# Nanobody variants against a bacterial phospholipase D-like domain-containing protein

Target, a phospholipase D-like domain-containing protein: MSFETRRIFKSAVTSQNLIRELLQMMLLGELLAPGGERAWLVSPWISNVVLFDNRAGGFGSINPEWGSREIRLVEVLTDVMARGTALGIATSLDDHNDPLIDALTTAADEAGLTGKLCVVRRQHLHIKGLLLKRGLLTGSMNLTYNGLELNDEMVVYDTTPKTLAEARINFESYVGAAA

Starting nanobody, numbered sequentially along the chain: QVQLQESGGGLVQPGGSLRLSCAASGFTFSSDYMYWVRQAPEKGLEWVSTIKADGSKTYYKDSVKGRFTVSRDNAKNTLYLQMNSLKPEDAAQYYCAKGGDDVTYIAAPGLQFAYRGQGTQVTVSS

Predicted structure:
């Protein structure tokens, strides 16, 4: 299997669902094959956006407890941790992030998963990335309603081992000692 | 300049209680998240608890949840850890800690802290 780097352009007219579908496929892949290295979600702004529309029940085999409803980011990330993948979240210090962080830390606490969750807030964070064991998504998009639905965005999906290793070194430094 | 000084450790029987204190100076205590971490012999630092700058949110390692309570008094620049129902596995050197000026940690398993005090020893034995 060859490794790839793909640029994906989103506009209001032509490519609106491609980035959401890629996010769905990346996260479903992690849910179906959990464990390994820590997953990283890095974005200056993050909201508890809808990621899966399960109102017709199409995702029931993934998590039977999802039910016939829209499934939001916190539920997906909690399930990622419950299945065995440690999760790092890095955001800016902006108060926009408080609702997502509070919801996620509450969900992790209630599920006994705080040992699987690291949350870091950084004053000068401008990087956007989702790093999983088999792929990296980077680019212009914050994980917010505007990023998924409204904004023109460009993202890069990369499976090249060297690129993933570079991103991992960078993101893992966020949990290093404060000095 | 940053100074953190822990106190209140000691020897206690299993099931007993201790209250740790940390006196802070050299920074604006009320603006920083504060942390308790611990280190048992031959082990790395282990995150125990986090408290938000204004005290409105607290977070705990799963194994201490319900037994330990972190609190702070911003008027006295003092951080506290009330430890109840102590177990032999809680025996460790306990440190209060802070992060750097441009970063805040909320849940911090595996994190190393450069700003911490000398620690206070908690020993649990029958």
């Amino acid at each position: 299997m060859s490794f790839e780097t793909r640029r994906i352009f989103k506009s209001a007219v032509t490519s609106q669902n491609l980035i959401r579908e890629l996010l769905q496929m990346m996260l479903l892949g992690e849910l179906l094959a959990p464990g390994g290295e820590r997953a990283w979600l890095v974005s200056p702004w993050i909201s508890n956006v809808v990621l899966f529309d399960n109102r017709a029940g199409g995702f029931g085999s993934i998590n039977p407890e999802w039910g016939s409803r829209e499934i939001r980011l916190v539920e997906v990330l909690t399930d990622v941790m419950a299945r065995g993948t440690a999760l790092g979240i890095a955001t800016s210090l902006d108060d926009h992030n408080d609702p997502l962080i509070d919801a996620l830390t509450t969900a992790a606490d209630e599920a006994g998963l705080t040992g699987k969750l690291c949350v870091v807030r950084r004053q000068h964070l401008h990087i956007k990335g989702l790093l999983l064991k088999r792929g990296l998504l980077t680019g212009s998009m914050n994980l917010t309603y505007n990023g998924l639905e409204l904004n023109d965005e460009m993202v890069v999906y990369d499976t090249t081992p060297k690129t993933l290793a570079e991103a991992r070194i960078n993101f893992e430094s966020y949990v290093g000692a404060a000095a | 300049q940053v100074q953190l000084q822990e106190s209140g450790g000691g020897l206690v029987q299993p099931g007993g209680s201790l209250r740790l204190s940390c006196a802070a100076s050299g920074f604006t205590f009320s603006s920083d998240y504060m942390y308790w971490v611990r280190q048992a012999p031959e082990k790395g630092l282990e995150w125990v608890s986090t408290i938000k700058a204004d005290g409105s949110k607290t977070y705990y390692k799963d194994s201490v949840k319900g037994r330990f309570t972190v609190s702070r008094d911003n008027a006295k620049n003092t951080l506290y850890l009330q430890m109840n129902s102590l177990k032999p596995e809680d025996a460790a050197q306990y440190y209060c800690a802070k992060g750097g000026d441009d970063v805040t940690y909320i849940a911090a398993p595996g994190l190393q802290f450069a700003y911490r005090g000398q620690g206070t020893q908690v020993t649990v034995s029958s």

All structures and effects on binding were computed, and none was tested experimentally.

## Round 1: Tryptophan in place of Gly110

Gly110, in the binder's CDR3, had no steady contact with the target. With tryptophan there, the binder was predicted to bind less avidly than the start. The variant could not be placed reliably, so its contacts offered no explanation, and glycine stayed.

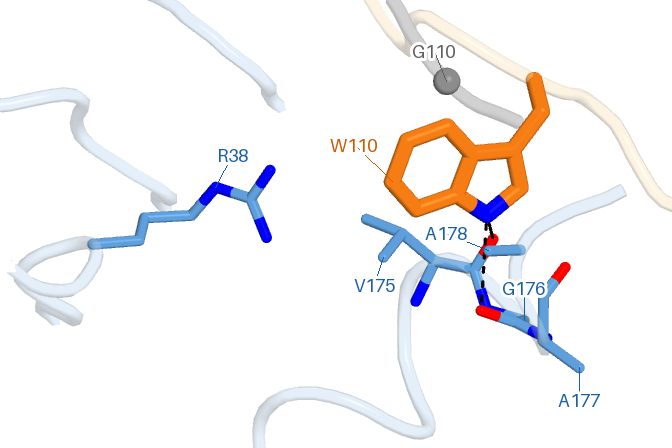
Tryptophan (orange) in place of Gly110 (gray), with target Arg38 and Val175 to Ala178 (blue). Throughout, dashed lines are the polar contacts of just the one model drawn; the description keeps to bonds found in a majority of the models.

## Round 2: Tyrosine in place of Ala114

Ala114 in CDR3 rested against target Ala179. The tyrosine variant was modeled as binding more weakly than the start and was dropped. Its position on the target was uncertain, leaving the cause unknown.

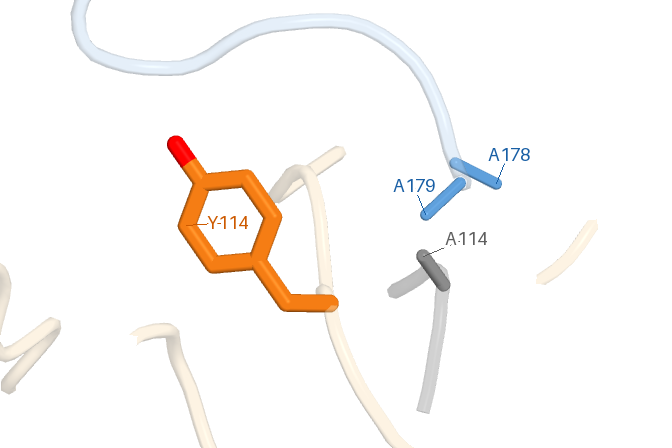
Tyrosine in place of Ala114, with target Ala178 and Ala179.

## Round 3: Asparagine in place of Asp102

The binder's Asp102, in CDR3, shared a backbone hydrogen bond with target Gln123. Asparagine left the predicted stability of the complex about unchanged and was not adopted. It kept that bond and packed against Gln123, while binder Gln112 lost its backbone bond to target Ala178. The negative charge apparently mattered little here.

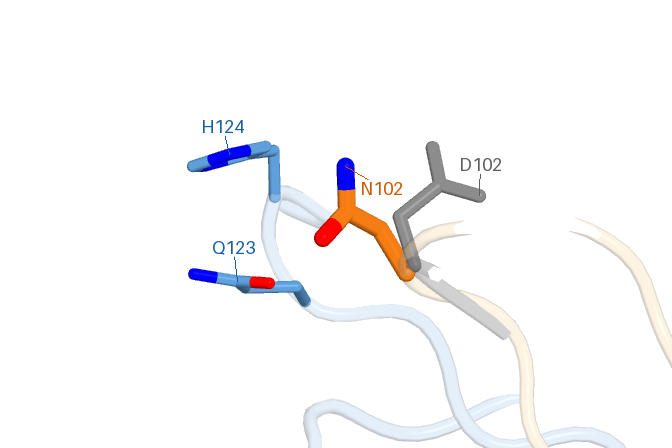
Asparagine in place of binder Asp102, with target Gln123 and His124.

## Round 4: Leucine in place of Pro109

Pro109 in CDR3 lay against target Gly115 and Leu117. The leucine variant was expected to bind far less tightly than the start, so proline stayed. No dependable binding mode emerged to explain this, though proline's ring may have helped hold the loop in shape.

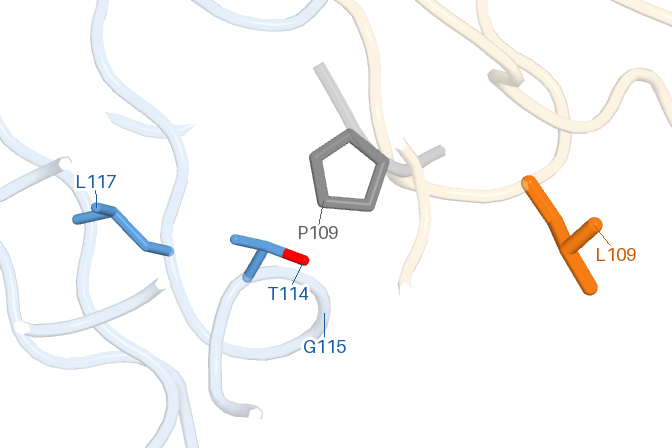
Leucine in place of Pro109, overlaid on the earlier design's pose, with target Thr114, Gly115 and Leu117.

## Round 5: Glutamate in place of Asp101

Asp101 in CDR3 only grazed target Gln123. With glutamate, the binder was predicted to bind less avidly, and the start remained the best design so far. The side chain grew longer without changing charge, but the modeled complex was too uncertain to show why that mattered.

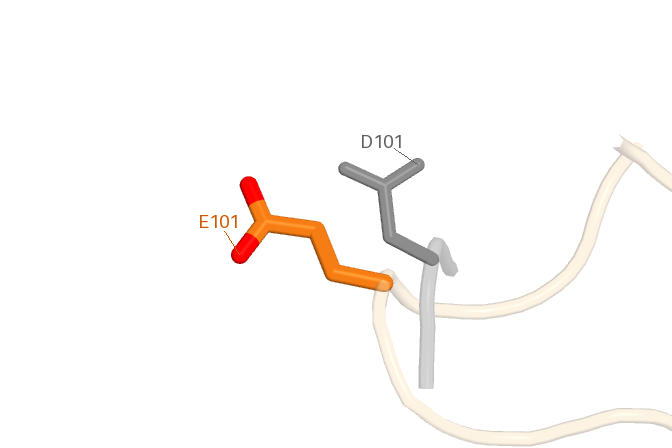
Glutamate in place of Asp101, with no target residue near enough to draw.

## Round 6: Tyrosine in place of Ala107

Ala107 in CDR3 made a backbone hydrogen bond with Val119, on a target strand. The tyrosine variant was computed to bind far more strongly and became the best design so far.

Tyrosine packed against target Thr105, Thr114 and Leu117 and hydrogen-bonded to the backbone of Thr105. Filling this space between helix and strand probably outweighed the losses: the bond to Val119, binder Pro109's contact with target Gly115, and binder Gln112's bond to target Ala178.

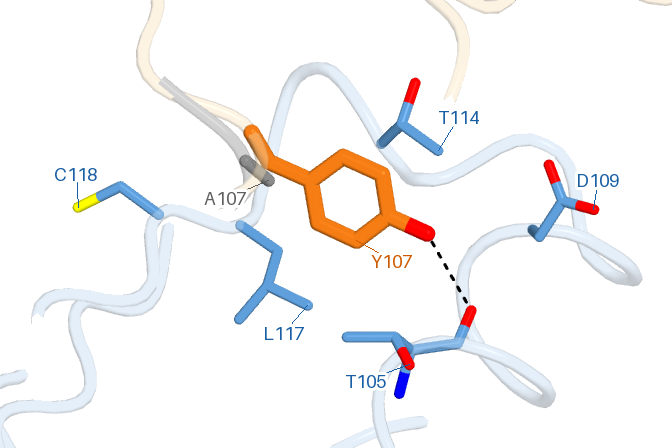
Tyrosine in place of Ala107, with target Thr105, Asp109, Thr114, Leu117 and Cys118.

## Round 7: Tryptophan in place of Gly110

In the design carrying Tyr107, Gly110 just brushed target Val175. Tryptophan destabilized the modeled complex and was set aside. The large ring found no lasting partner on the target, so it presumably burdened the loop with bulk and returned no useful packing.

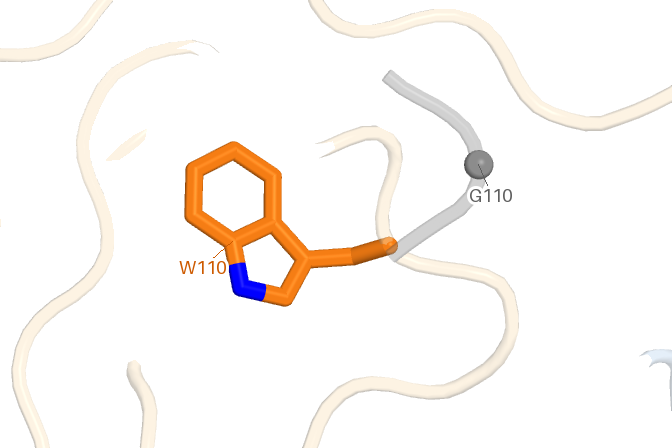
Tryptophan in place of Gly110, with the old binder overlaid on the new pose and no target residue near enough to draw.

## Round 8: Leucine in place of Ile106

Ile106 in CDR3 packed against target Val119 and paired with its backbone. The leucine variant was expected to bind less tightly than the best design so far, so isoleucine stayed.

Leucine kept both interactions, and its neighbors even gained some, including a backbone bond from binder Tyr107 to Val119. The contacts therefore did not explain the result. Isoleucine's beta-branched side chain may better suit a strand-like backbone.

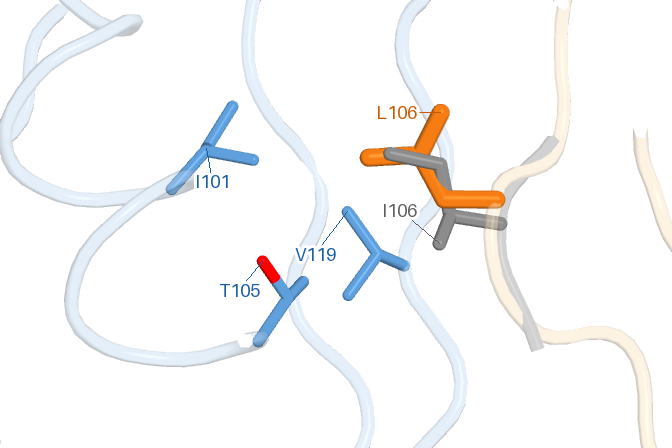
Leucine in place of Ile106, with target Ile101, Thr105 and Val119.

## Round 9: Alanine in place of Leu111

Leu111 in CDR3 leaned on target Val175. With alanine, the binder was predicted to bind more avidly, and the replacement was carried forward alongside Tyr107.

Alanine still reached Val175. Binder Tyr105 gained a hydrogen bond to the backbone of target Tyr174, binder Tyr107 paired with the backbone of target Val119, and binder Pro109 again met target Gly115. Binder Tyr59 and Asp102 lost packing against target Thr105 and Gln123, respectively. The smaller side chain may have let the loop settle better along the strand.

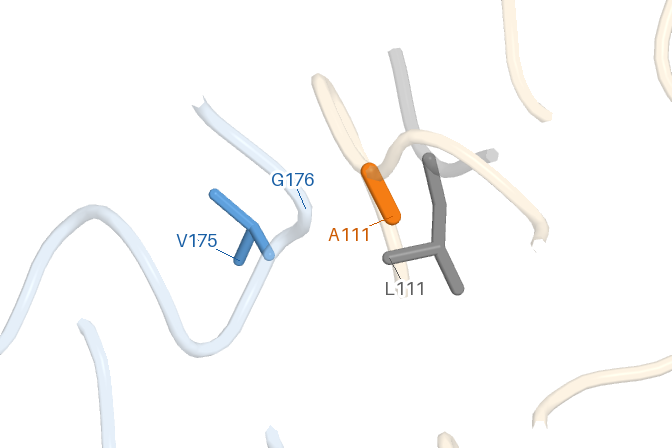
Alanine in place of Leu111, with target Val175 and Gly176.

## Round 10: Tryptophan in place of Gly110

In the design carrying Tyr107 and Ala111, Gly110 made only glancing contact with target Val175. The tryptophan variant was modeled as binding more strongly and became the best design so far.

The ring packed against target Arg38, Ala86, Leu87, Gly88, Lys116 and Cys118. Binder Asp102 regained its packing against target Gln123, while binder Tyr105 lost its bond to target Tyr174. This variant differed from that of round 7 only at position 111, suggesting that the smaller neighbor allowed tryptophan to reach this patch and bury its broad surface.

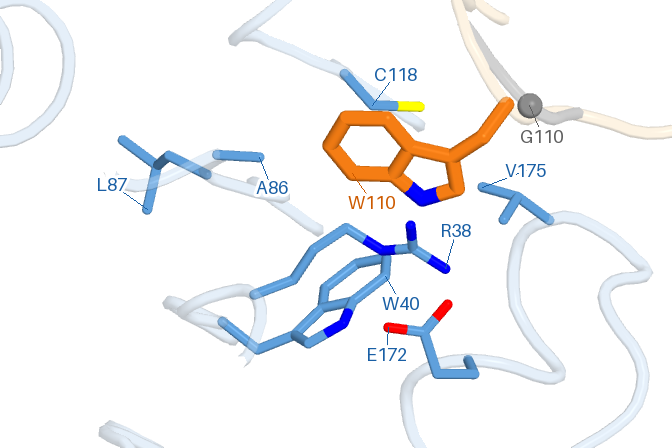
Tryptophan in place of Gly110, with target Arg38, Trp40, Ala86, Leu87, Cys118, Glu172 and Val175.

## Round 11: Tyrosine in place of Pro109

Pro109 now sat against target Gly115, Leu117 and Cys118. Tyrosine greatly destabilized the predicted complex and was discarded.

It hydrogen-bonded to target Thr114 and touched Thr114 and Gly115, but no longer packed against the strand. Binder Tyr107 also lost its backbone bond to target Val119, although a few contacts formed elsewhere. Together with the leucine result, this suggested that the loop depended on proline's compact, rigid ring.

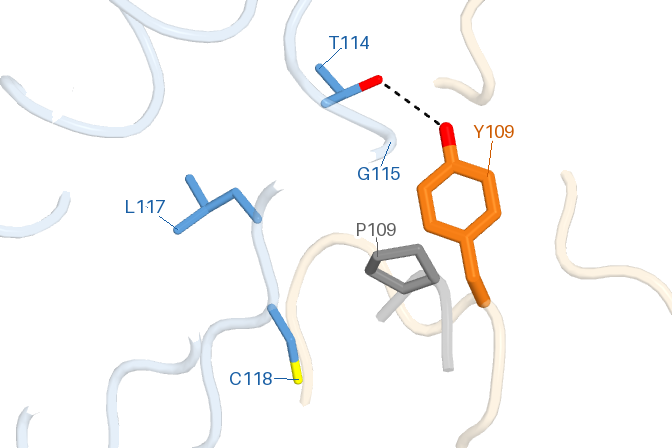
Tyrosine in place of Pro109, with target Thr114, Gly115, Leu117 and Cys118.

## Round 12: Isoleucine in place of Tyr107

Tyr107 packed against target Thr105, Thr114 and Leu117 and bonded to the backbones of Thr105 and Val119. The isoleucine variant was expected to bind about as well as the best design so far, and tyrosine stayed.

Isoleucine kept all of these except the bond to Thr105, while binder Tyr59 and Ile106 gained packing. Hydrophobic bulk thus seemed more important here than tyrosine's hydroxyl or aromatic character.

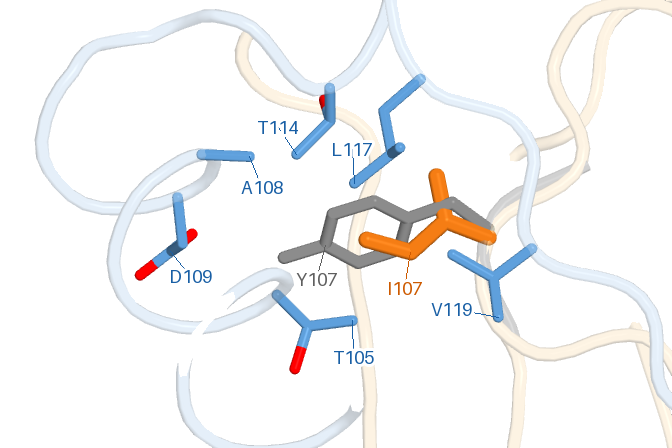
Isoleucine in place of Tyr107, with target Thr105, Ala108, Asp109, Thr114, Leu117 and Val119.

## Round 13: Lysine in place of Tyr33

Tyr33 in CDR1 lightly touched target Arg121. With lysine, the binder was predicted to bind far less avidly, so tyrosine was retained.

Lysine made no steady target contact. Binder Lys57 lost its salt bridge to target Asp102, and binder Trp110 lost contact with target Ala86 and Lys116. Tyrosine may have supported the binding loops, or a positive charge near Arg121 may have been unfavorable.

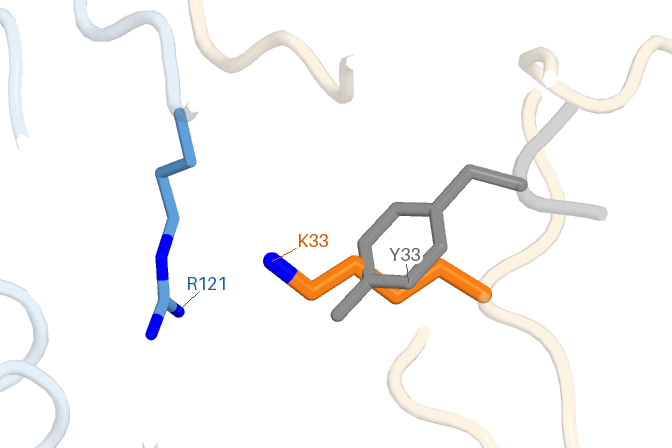
Lysine in place of Tyr33, with target Arg121.

## Round 14: Valine in place of Tyr105

Tyr105 in CDR3 packed against target Val120 and Val175. The valine variant was computed to bind far more weakly than the best design so far and was dropped.

Valine only skimmed target Cys118, Val119 and Val120, and binder Gln112 lost its hold on target Val175 and Gly176. The side chain was probably too short to span the gap between the target's strand and its C-terminal helix.

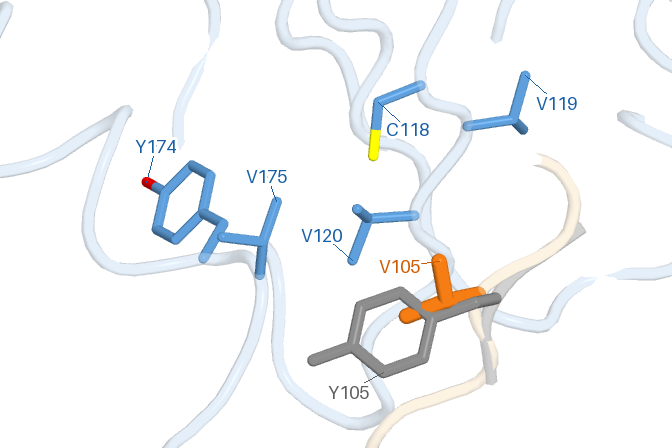
Valine in place of Tyr105, with target Cys118, Val119, Val120, Tyr174 and Val175.

## Round 15: Valine in place of Thr104

Thr104 in CDR3 formed a backbone hydrogen bond with target Arg121. Valine left the modeled complex about as stable as before and was not kept. It preserved the bond and added packing against target Leu93, suggesting that threonine's hydroxyl was dispensable.

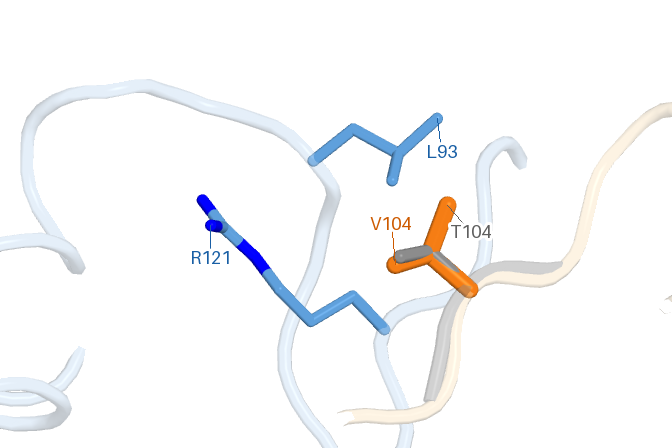
Valine in place of Thr104, with target Leu93 and Arg121.

## Round 16: Tryptophan in place of Thr104

Thr104 still held target Arg121 through its backbone. The tryptophan variant was expected to bind about as well as the best design so far, and threonine stayed.

Tryptophan kept the bond and lay against target Leu93, Arg121, Arg122 and Gln123. Binder Asp102 traded its backbone bond with target Gln123 for a salt bridge with Arg122, while binder Lys52 came near the like-charged Arg121. Gains and losses may have canceled, or side-chain packing here may count for little.

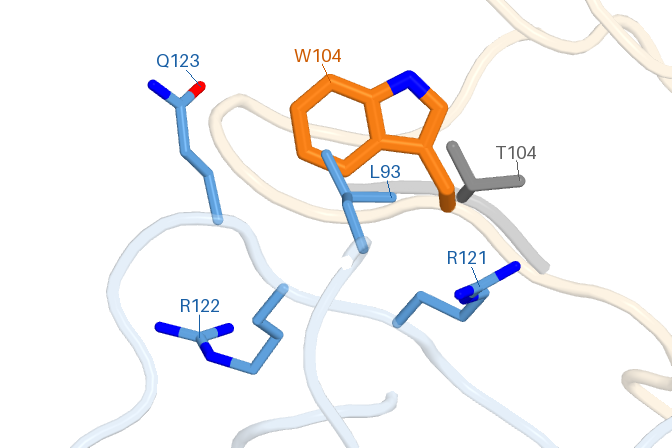
Tryptophan in place of Thr104, with target Leu93, Arg121, Arg122 and Gln123.

## The design with Tyr107, Trp110 and Ala111

The best design overall came from round 10 and was predicted to bind far more strongly than the start, with a confidently modeled interface. It carried tyrosine in place of Ala107, tryptophan in place of Gly110 and alanine in place of Leu111.

Final sequence: QVQLQESGGGLVQPGGSLRLSCAASGFTFSSDYMYWVRQAPEKGLEWVSTIKADGSKTYYKDSVKGRFTVSRDNAKNTLYLQMNSLKPEDAAQYYCAKGGDDVTYIYAPWAQFAYRGQGTQVTVSS

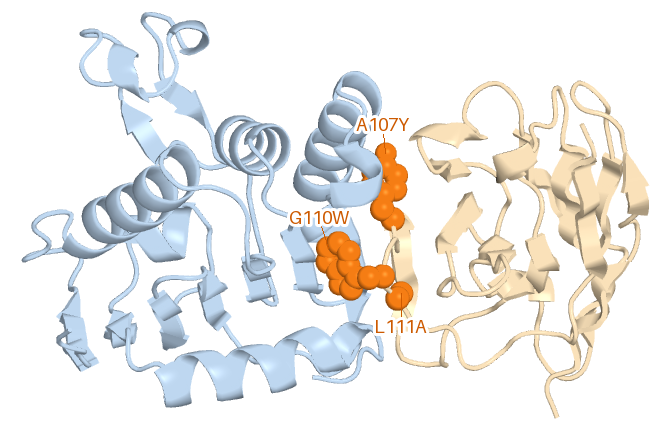
The whole final complex, with the target pale blue, the binder pale orange and side chains that differ from the start as orange spheres.

## What the predictions favored

The predictions favored a CDR3 running along the target's strand, with binder positions 102, 104, 106 and 107 pairing with the backbones of target Gln123, Arg121 and Val119. Outside CDR3, binder Lys57 and Lys65 formed salt bridges with target Asp102 and Asp109, and binder Asp62 bonded to target Thr114, though none of these was varied.

Among binder side chains, the models preferred tyrosine's reach at 105, isoleucine over leucine at 106, a bulky hydrophobic residue such as tyrosine or isoleucine at 107, and proline at 109. Tryptophan at 110 helped only with the small alanine at 111. Positions 102 and 104 tolerated the replacements tried, but extra contacts there brought no predicted gain.

The predictions argued most strongly against leucine or tyrosine at 109, valine at 105 and lysine at 33. They also disfavored tryptophan at 110 beside Leu111 and, in the starting design, glutamate at 101 and tyrosine at 114.